# Substitutions in a minibinder against a Paenibacillus amidohydrolase

Tryptophan is the most conspicuous residue on this patch of the target, where it appears twice in a helical stretch just beyond a β-strand. The target is an amidohydrolase family protein from Paenibacillus, possibly a single domain of it, and the binder is a 66-residue miniprotein. All structures and binding effects here come from computation, and none is measured.

Target: MADHWLSVSPKFKGSIQINHSDPAEAVKEIDRMGPHPGMVQVVMGSGARMPYGNRFYHPIYEAAERNGLPVAIHPGTEGKGISGAPTPAGYPTRYMEWHNILPANFMTHINSLVCEGVFEKYPKLKFVAIEGGIAWLPHLMWRMDKKL

Starting binder: MSEIFNLRKMKTKEDWEKFADFVFEEFPNLKSIVIDGESGELTISDGKKILKSNIRDGRITEIKEN

A model of the two together, with the target as the first chain:
Amino acid sequence: MADHWLSVSPKFKGSIQINHSDPAEAVKEIDRMGPHPGMVQVVMGSGARMPYGNRFYHPIYEAAERNGLPVAIHPGTEGKGISGAPTPAGYPTRYMEWHNILPANFMTHINSLVCEGVFEKYPKLKFVAIEGGIAWLPHLMWRMDKKL
Amino acid sequence: MSEIFNLRKMKTKEDWEKFADFVFEEFPNLKSIVIDGESGELTISDGKKILKSNIRDGRITEIKEN
Repeated sequence: MADHWLSVSPKFKGSIQINHSDPAEAVKEIDRMGPHPGMVQVVMGSGARMPYGNRFYHPIYEAAERNGLPVAIHPGTEGKGISGAPTPAGYPTRYMEWHNILPANFMTHINSLVCEGVFEKYPKLKFVAIEGGIAWLPHLMWRMDKKL
Repeated sequence: MSEIFNLRKMKTKEDWEKFADFVFEEFPNLKSIVIDGESGELTISDGKKILKSNIRDGRITEIKEN
């Protein structure tokens, strides 16, 4: 049963796309797809009503951790027809306004995860910031103190 | 491994200028930053090159592509 078709595409990689606004359904999807050998991450959008440290999202992190998968934030993966992607200060009216402030979403979520103790609660969880640049990172680290 | 840059040693204008040069020279097409909150480990990638760092000491070192 551990035949060669499972190894035929050893470099095939997939992401489990979830809707962060529905953690119960997200948990089901993570548990359903997580055992597949090509799955490398869980993907959520960068825009959310609450920072991702909110306990509302914790079931997603629990499911990701037990499946050995990182949770990634990817700009523009909120999907058409779900809702517009907010910034930390609300909904922009221009595409470039939204695009230019994406790093603020990363800072907001990472700060929330640290302050809410998510990494202590789920110690094997890894979090991925996709396509947001790097310049925001040392600024956030400096603000959070070296003892982090 | 040799330290390429240190995220925690950004005290002067020159340090921030070196950081800007580092970013534009090494990662014009940055893809991802992976954060391991427990260990503090950071993995920084453009899809080819991997750099490792840690939030505690800020050292950046180069690792082969993944």

The starting binder has no reliably predicted position on the target. Each candidate is built on the best design so far and compared with it. Residues mentioned with numbers above 100 belong to the target, and the rest to the binder.

## F19Y

First up is F19Y, and the predicted call is essentially no change in binding. It adds a hydroxyl to an aromatic ring in the binder's first helix. Neither version docks convincingly, so there are no contacts to compare, and Phe19 stays.

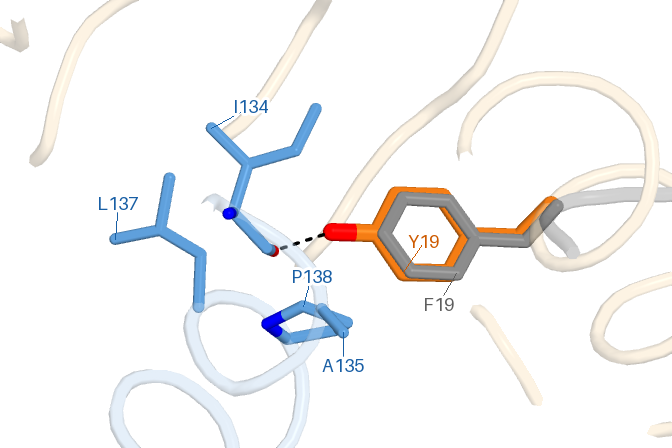
F19Y near target Ile134, Ala135, Leu137 and Pro138, with the old side chain gray, the new one orange and target residues blue. In every panel, a dashed line is a polar contact in that particular model; the text counts only contacts that most of the models share.

## E38S

With E38S, the binder's predicted affinity rises. A credible complex appears, with loop residue Ser38 against target Pro123 and the binder's first strand hydrogen-bonded along the target's backbone. A small, neutral side chain may sit more easily beside proline, though that contact hardly explains the whole change. This becomes the best design so far.

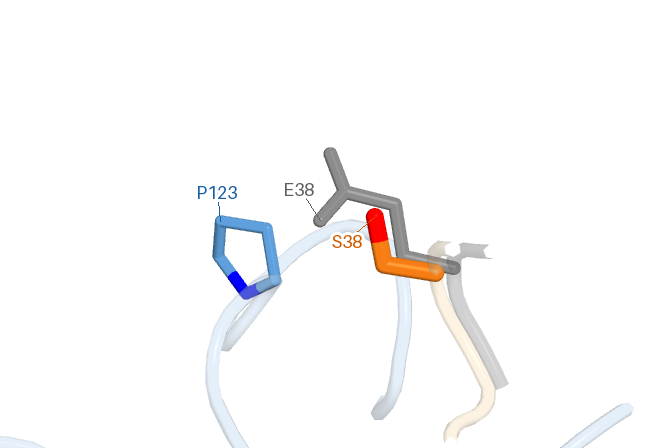
E38S beside target Pro123.

## L42I

Should the binder carry L42I, its affinity is expected to hold steady. Both isomers reach from the second strand to target Leu137, suggesting that this greasy contact is indifferent to where the side chain branches. Leu42 is kept.

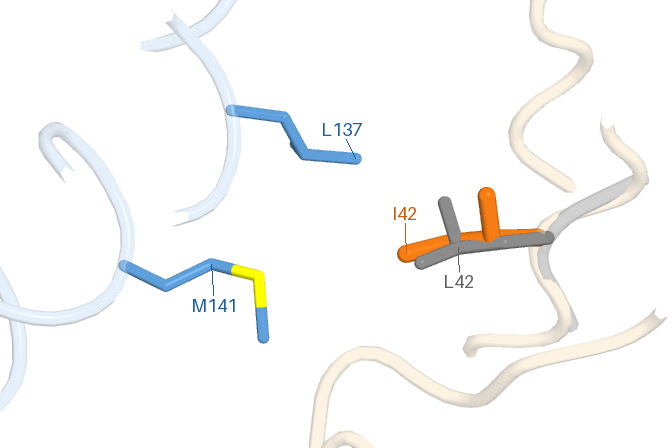
L42I with target Leu137 and Met141.

## L30I and S38E

The variant with L30I and S38E is predicted to bind about as strongly as the best design so far. Loop residue 30 keeps target Ile134 but loses Gly133. The restored Glu38 still touches Pro123 and adds a backbone hydrogen bond to it, while binder Val34 and Leu42 lose contacts. Serine is therefore not essential for docking, at least alongside Ile30. Neither substitution is adopted.

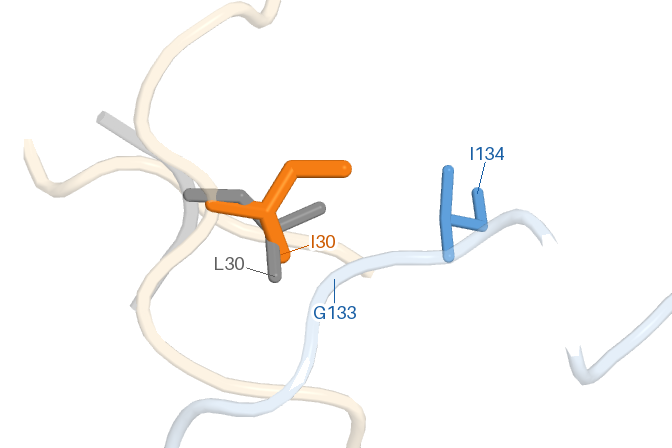
L30I with target Gly133 and Ile134.

## I35V and G37D

Next come I35V and G37D, and the predicted call is much weaker binding. Ile35, in the first strand, rests on target Ile110 and makes a backbone hydrogen bond with Phe127, while loop residue Gly37 grazes Phe119 and Leu125. The candidate no longer docks reliably and is dropped. Shortening the isoleucine or placing a charge beside hydrophobic residues could each be responsible.

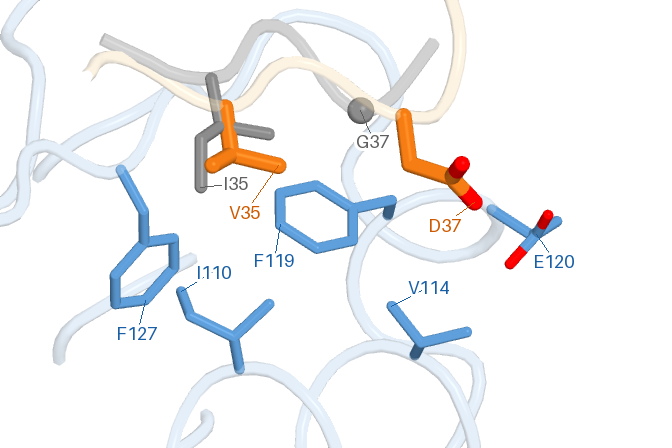
I35V and G37D with target Ile110, Val114, Phe119, Glu120 and Phe127.

## R8F and I35V

When R8F and I35V modify the binder, its computed affinity falls sharply. Loop residue Arg8 lies against target Met141 and forms a salt bridge with Asp145, which phenylalanine cannot do. No dependable complex remains, and the pair is discarded. Val35 is a suspect again, but it is not tested alone.

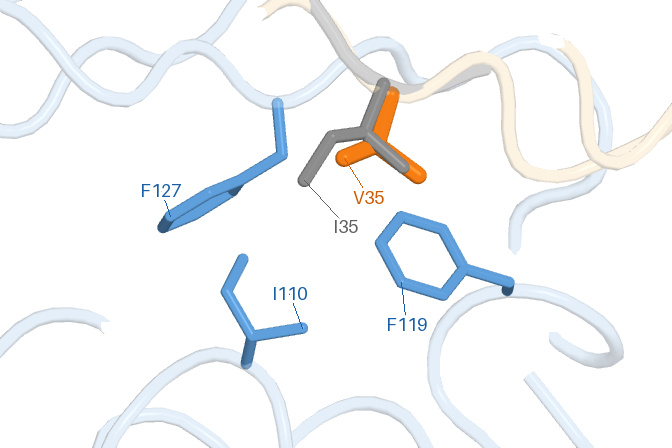
I35V with target Ile110, Phe119 and Phe127.

## I35S

Should the binder carry I35S, its affinity is predicted to fall steeply. The model loses its defined binding position, this time through position 35 alone. Serine can offer the same backbone hydrogen bond to target Phe127, so the likely problem is losing the hydrophobic bulk that covers Ile110. Ile35 stays.

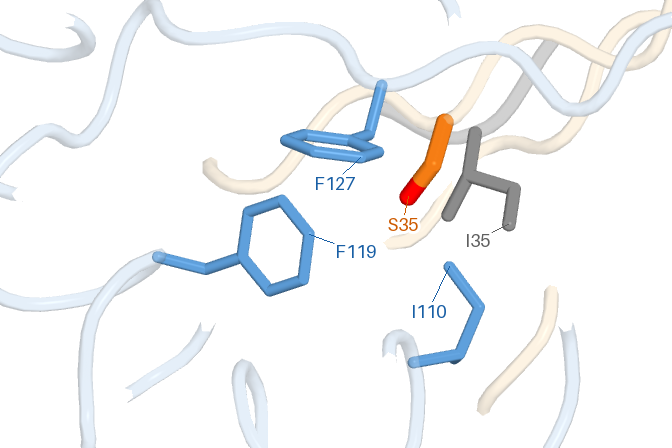
I35S with target Ile110, Phe119 and Phe127.

## K31R

The K31R variant is modelled as binding about as strongly as the best design so far. Either residue, in the first strand, makes a backbone hydrogen bond with target Glu131. That bond needs no particular side chain, and the positive charge is conserved too. Lys31 is retained.

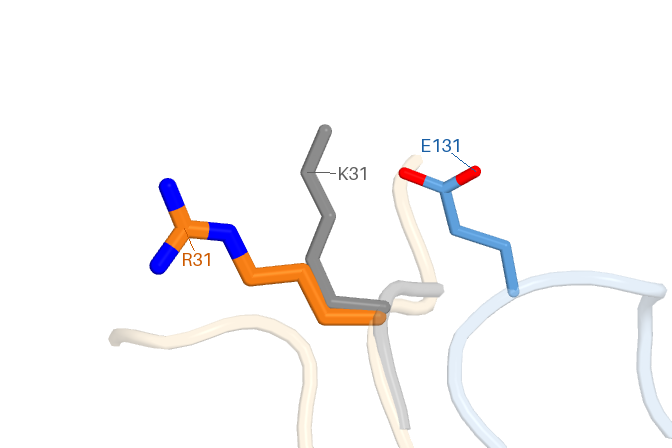
K31R beside target Glu131.

## I44Q

For I44Q, the predicted call is reduced binding. Ile44 reaches from the second strand to target Ile134, whereas the glutamine version has no trustworthy placement. A polar amide is probably a poor partner for that hydrocarbon side chain, and it may also unsettle the binder's core. Ile44 stays.

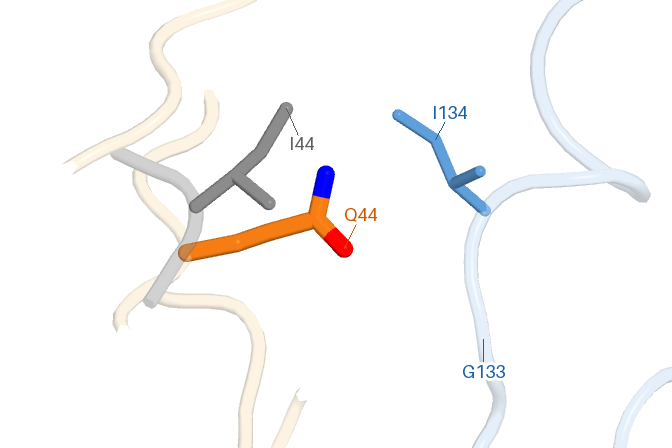
I44Q with target Gly133 and Ile134.

## L42F

With L42F in place, predicted affinity holds steady. The ring keeps the contact with target Leu137. Binder Leu7 and Trp16 pick up interactions with Trp142, while Met10, Phe19 and Ile33 each give one up. This looks like an even trade, and Leu42 remains.

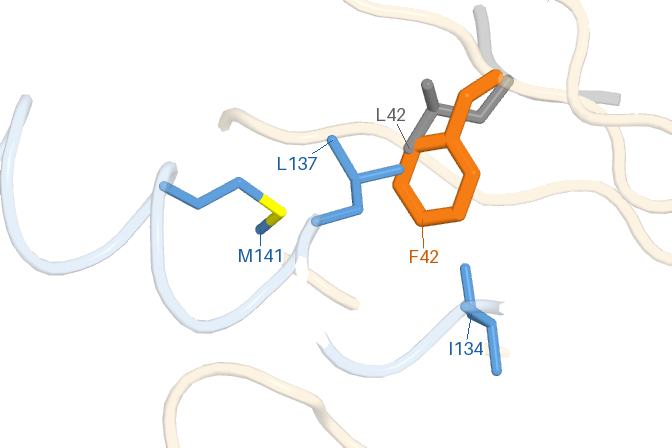
L42F with target Ile134, Leu137 and Met141.

## F19L

Should the binder carry F19L, its affinity is expected to fall. Phe19 now lies against target Ile134 and Pro138, and with leucine the docking becomes uncertain. A broad ring may span those residues better than a smaller branched chain. The earlier tyrosine, tried before there was a credible complex, cannot test that idea. Phe19 is kept.

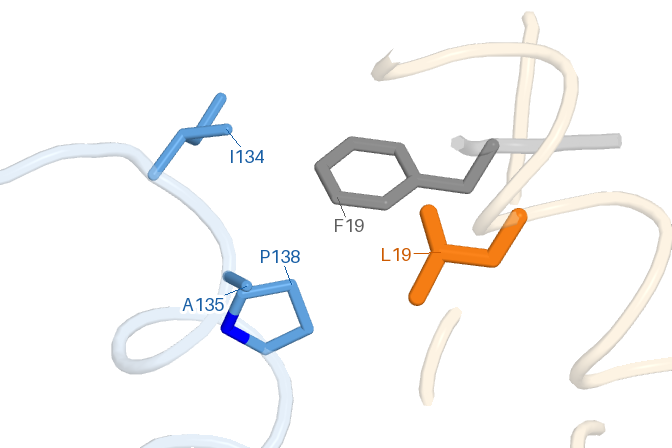
F19L with target Ile134, Ala135 and Pro138.

## L42W

The L42W variant is predicted to bind less strongly than the best design so far. Leucine, isoleucine and phenylalanine all reach target Leu137 from here, but tryptophan yields no convincing complex. Its double ring plausibly exceeds the available room, and it is not adopted.

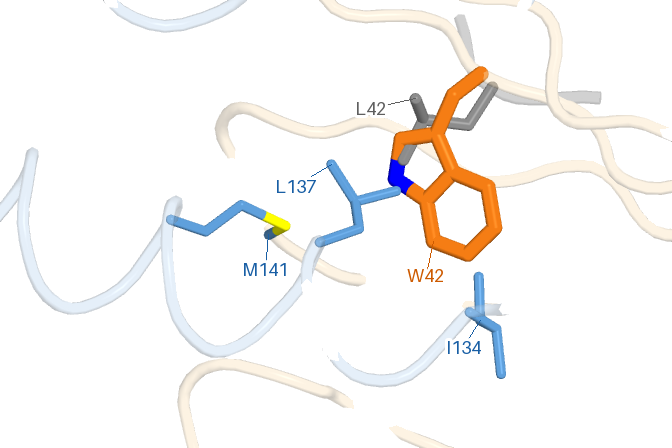
L42W with target Ile134, Leu137 and Met141.

## I35F

On to I35F, where the predicted call is little or no change in binding. Phenylalanine keeps the Ile110 contact and the backbone bond to Phe127, and also leans on target Phe127, Trp136 and Leu137. Meanwhile binder Leu42 loses Leu137. The position seems to need a sizeable hydrophobic group, with no reward for going beyond isoleucine, which stays.

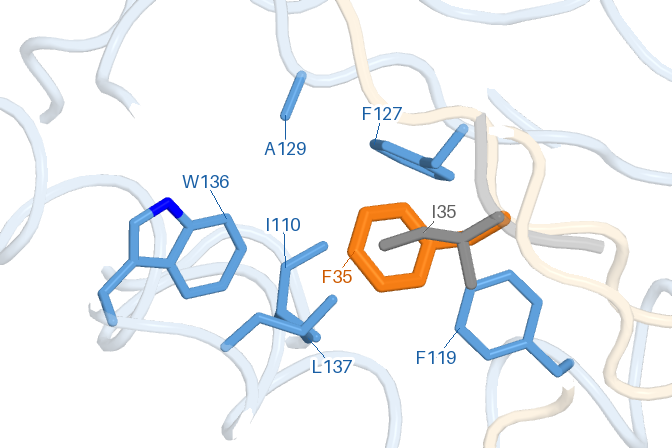
I35F with target Ile110, Phe119, Phe127, Ala129, Trp136 and Leu137.

## T43I

Through T43I, the binder's computed affinity rises. Neither side chain at this second-strand position touches the target consistently, although binder Phe19 gains a contact with Ala135. The benefit may be indirect, perhaps a steadier binder sheet, but the contacts do not establish that. Ile43 is carried forward.

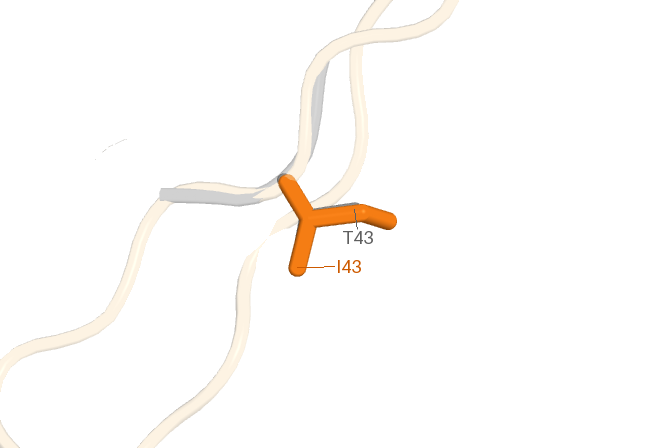
T43I, with no target residue close enough to be drawn.

## F27I and I55A

Should the binder carry F27I and I55A, its affinity is predicted to rise. Both sit in loops. Ile27 reaches target Ile134, which Phe27 does not reliably do, while Ala55 only brushes the Met141 that Ile55 rests on. Binder Leu42 also loses Leu137. The new hydrophobic contact may help, but the substitutions cannot be credited separately. Both are carried forward.

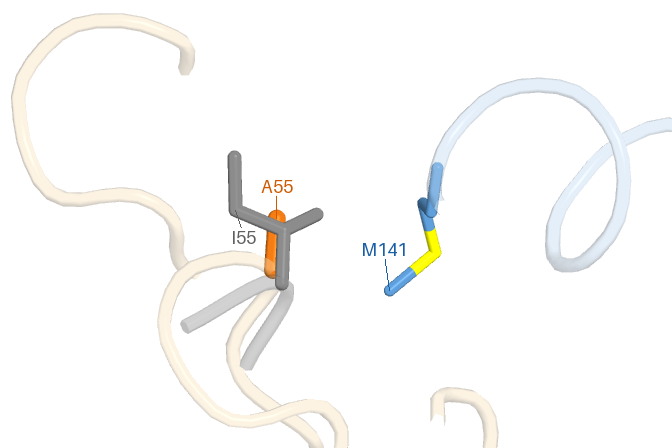
I55A beside target Met141.

## D36F

The D36F variant is predicted to bind far less strongly than the best design so far. Asp36, in the first strand, lies against target Lys126, and with phenylalanine no reliable complex forms. A small acidic residue probably suits the lysine better than a bulky ring, although no salt bridge is seen. Asp36 stays.

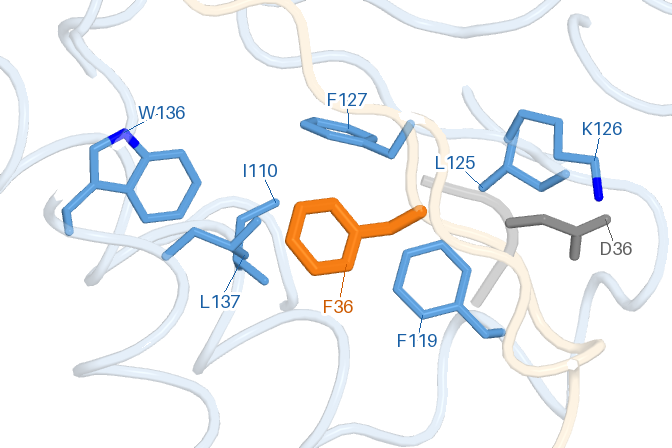
D36F with target residues including Leu125, Lys126 and Phe127.

## K13A

For K13A, the predicted call is much stronger binding. Position 13, in the first helix, has no lasting target contact before or after. Around it, binder Leu7 gains Pro138, Trp16 gains Trp142 and Ala20 gains Ala135, while Phe19, Leu30 and Ile33 each shed a contact. Alanine favors helices and may help seat this one, though that is only an inference. Ala13 joins the best design so far.

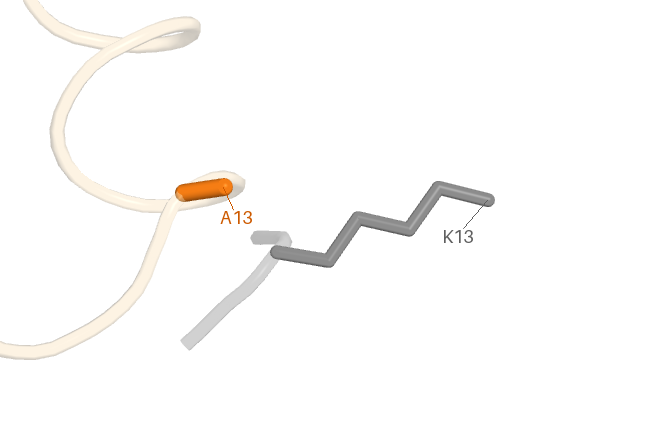
K13A, with the old binder laid onto the new pose and no target residue close enough to be drawn.

## L7Y and G37F

With L7Y and G37F, both in loops, modelled affinity falls sharply. Tyr7 keeps target Pro138 but loses Met141. Phe37 presses against Ile110, Val114 and Phe119, where glycine only skims the surface, yet binder Ala20, Phe24 and Ile33 lose their contacts with Ala135, Ile134 and Trp136 respectively. The added bulk may lever the binder away from the target's helix, with either substitution possibly to blame. Both are dropped.

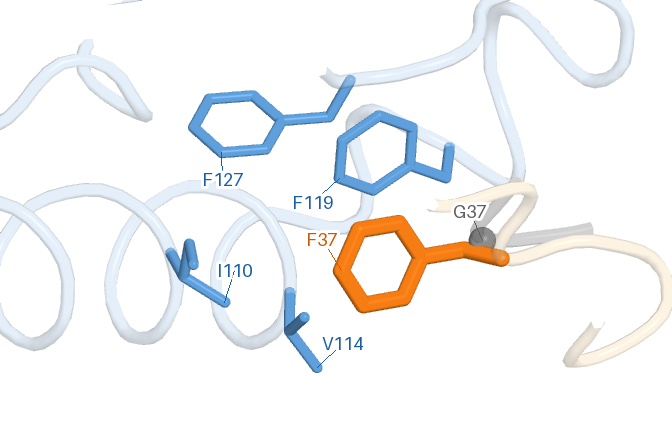
G37F with target Ile110, Val114, Phe119 and Phe127.

## R8F and K31T

Should the binder carry R8F and K31T, its affinity is expected to fall a long way. Phe8 touches target Met141, Trp142 and Asp145 but gives up the salt bridge to Asp145. Thr31 keeps the backbone bond to Glu131 but loses the packing and salt bridge that Lys31 now makes there.

Binder Leu30, Ile33 and Leu42 gain contacts, while Met10 and Trp16 lose some on the target's helix. Removing the charge pairs is a plausible cause, though their effects are not separated. Neither substitution is kept.

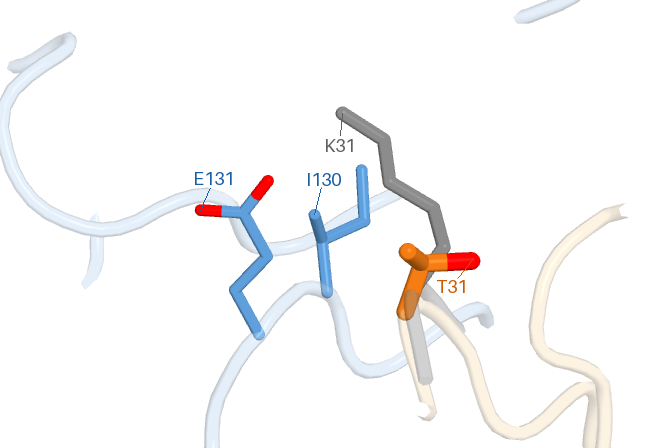
K31T with target Ile130 and Glu131.

## The resulting design

The best design overall carries K13A, F27I, E38S, T43I and I55A. It has a confidently modelled interface and is predicted to bind far better than the start.

Final binder: MSEIFNLRKMKTAEDWEKFADFVFEEIPNLKSIVIDGSSGELIISDGKKILKSNARDGRITEIKEN

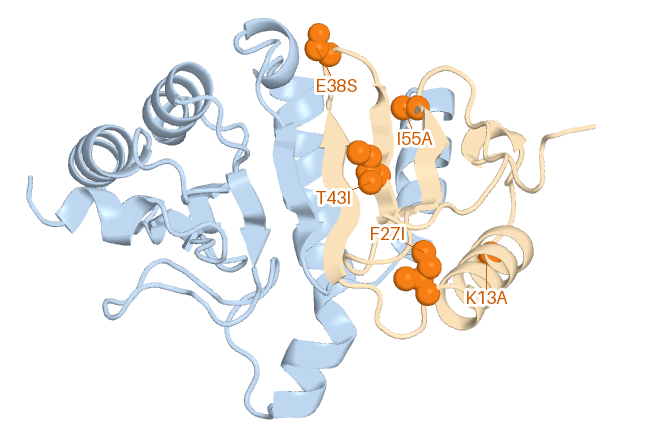
The final complex, with the target pale blue, the binder pale orange and side chains that differ from the start as orange spheres.

## What this target wants

The predictions favor a binder strand paired with the target's backbone, with Ile35, Ile33 and Lys31 hydrogen-bonded to Phe127, Ala129 and Glu131 respectively. Position 35 appears to need a substantial hydrophobic side chain against target Ile110, and isoleucine or phenylalanine serves.

They also favor hydrophobic cover for the neighboring surface. Binder Phe19, Val23, Phe24, Leu30, Ile33 and Ile44 surround target Ile134, while Leu7, Met10, Trp16 and Phe19 cover Pro138. Trp16 also reaches His139 and Trp142. Among these, the single substitutions support an aromatic ring at 19 and a nonpolar side chain at 44.

Around the edges, the favored design pairs Arg8 with target Asp145 and Lys31 with Glu131, and sets Asp36 against Lys126 and Ser38 against Pro123. Ala13 and Ile43 improve predicted binding without steady target contact, so positions off the interface deserve attention.

The predictions argue against serine at 35, glutamine at 44, leucine at 19, tryptophan at 42 and phenylalanine at 36. Valine at 35, tyrosine at 7, replacing Gly37 and removing the positive charges at 8 and 31 are suspect too, though these are seen only in paired substitutions. Extra contacts from a bigger side chain are not enough to raise predicted affinity here, and they repeatedly come with losses elsewhere.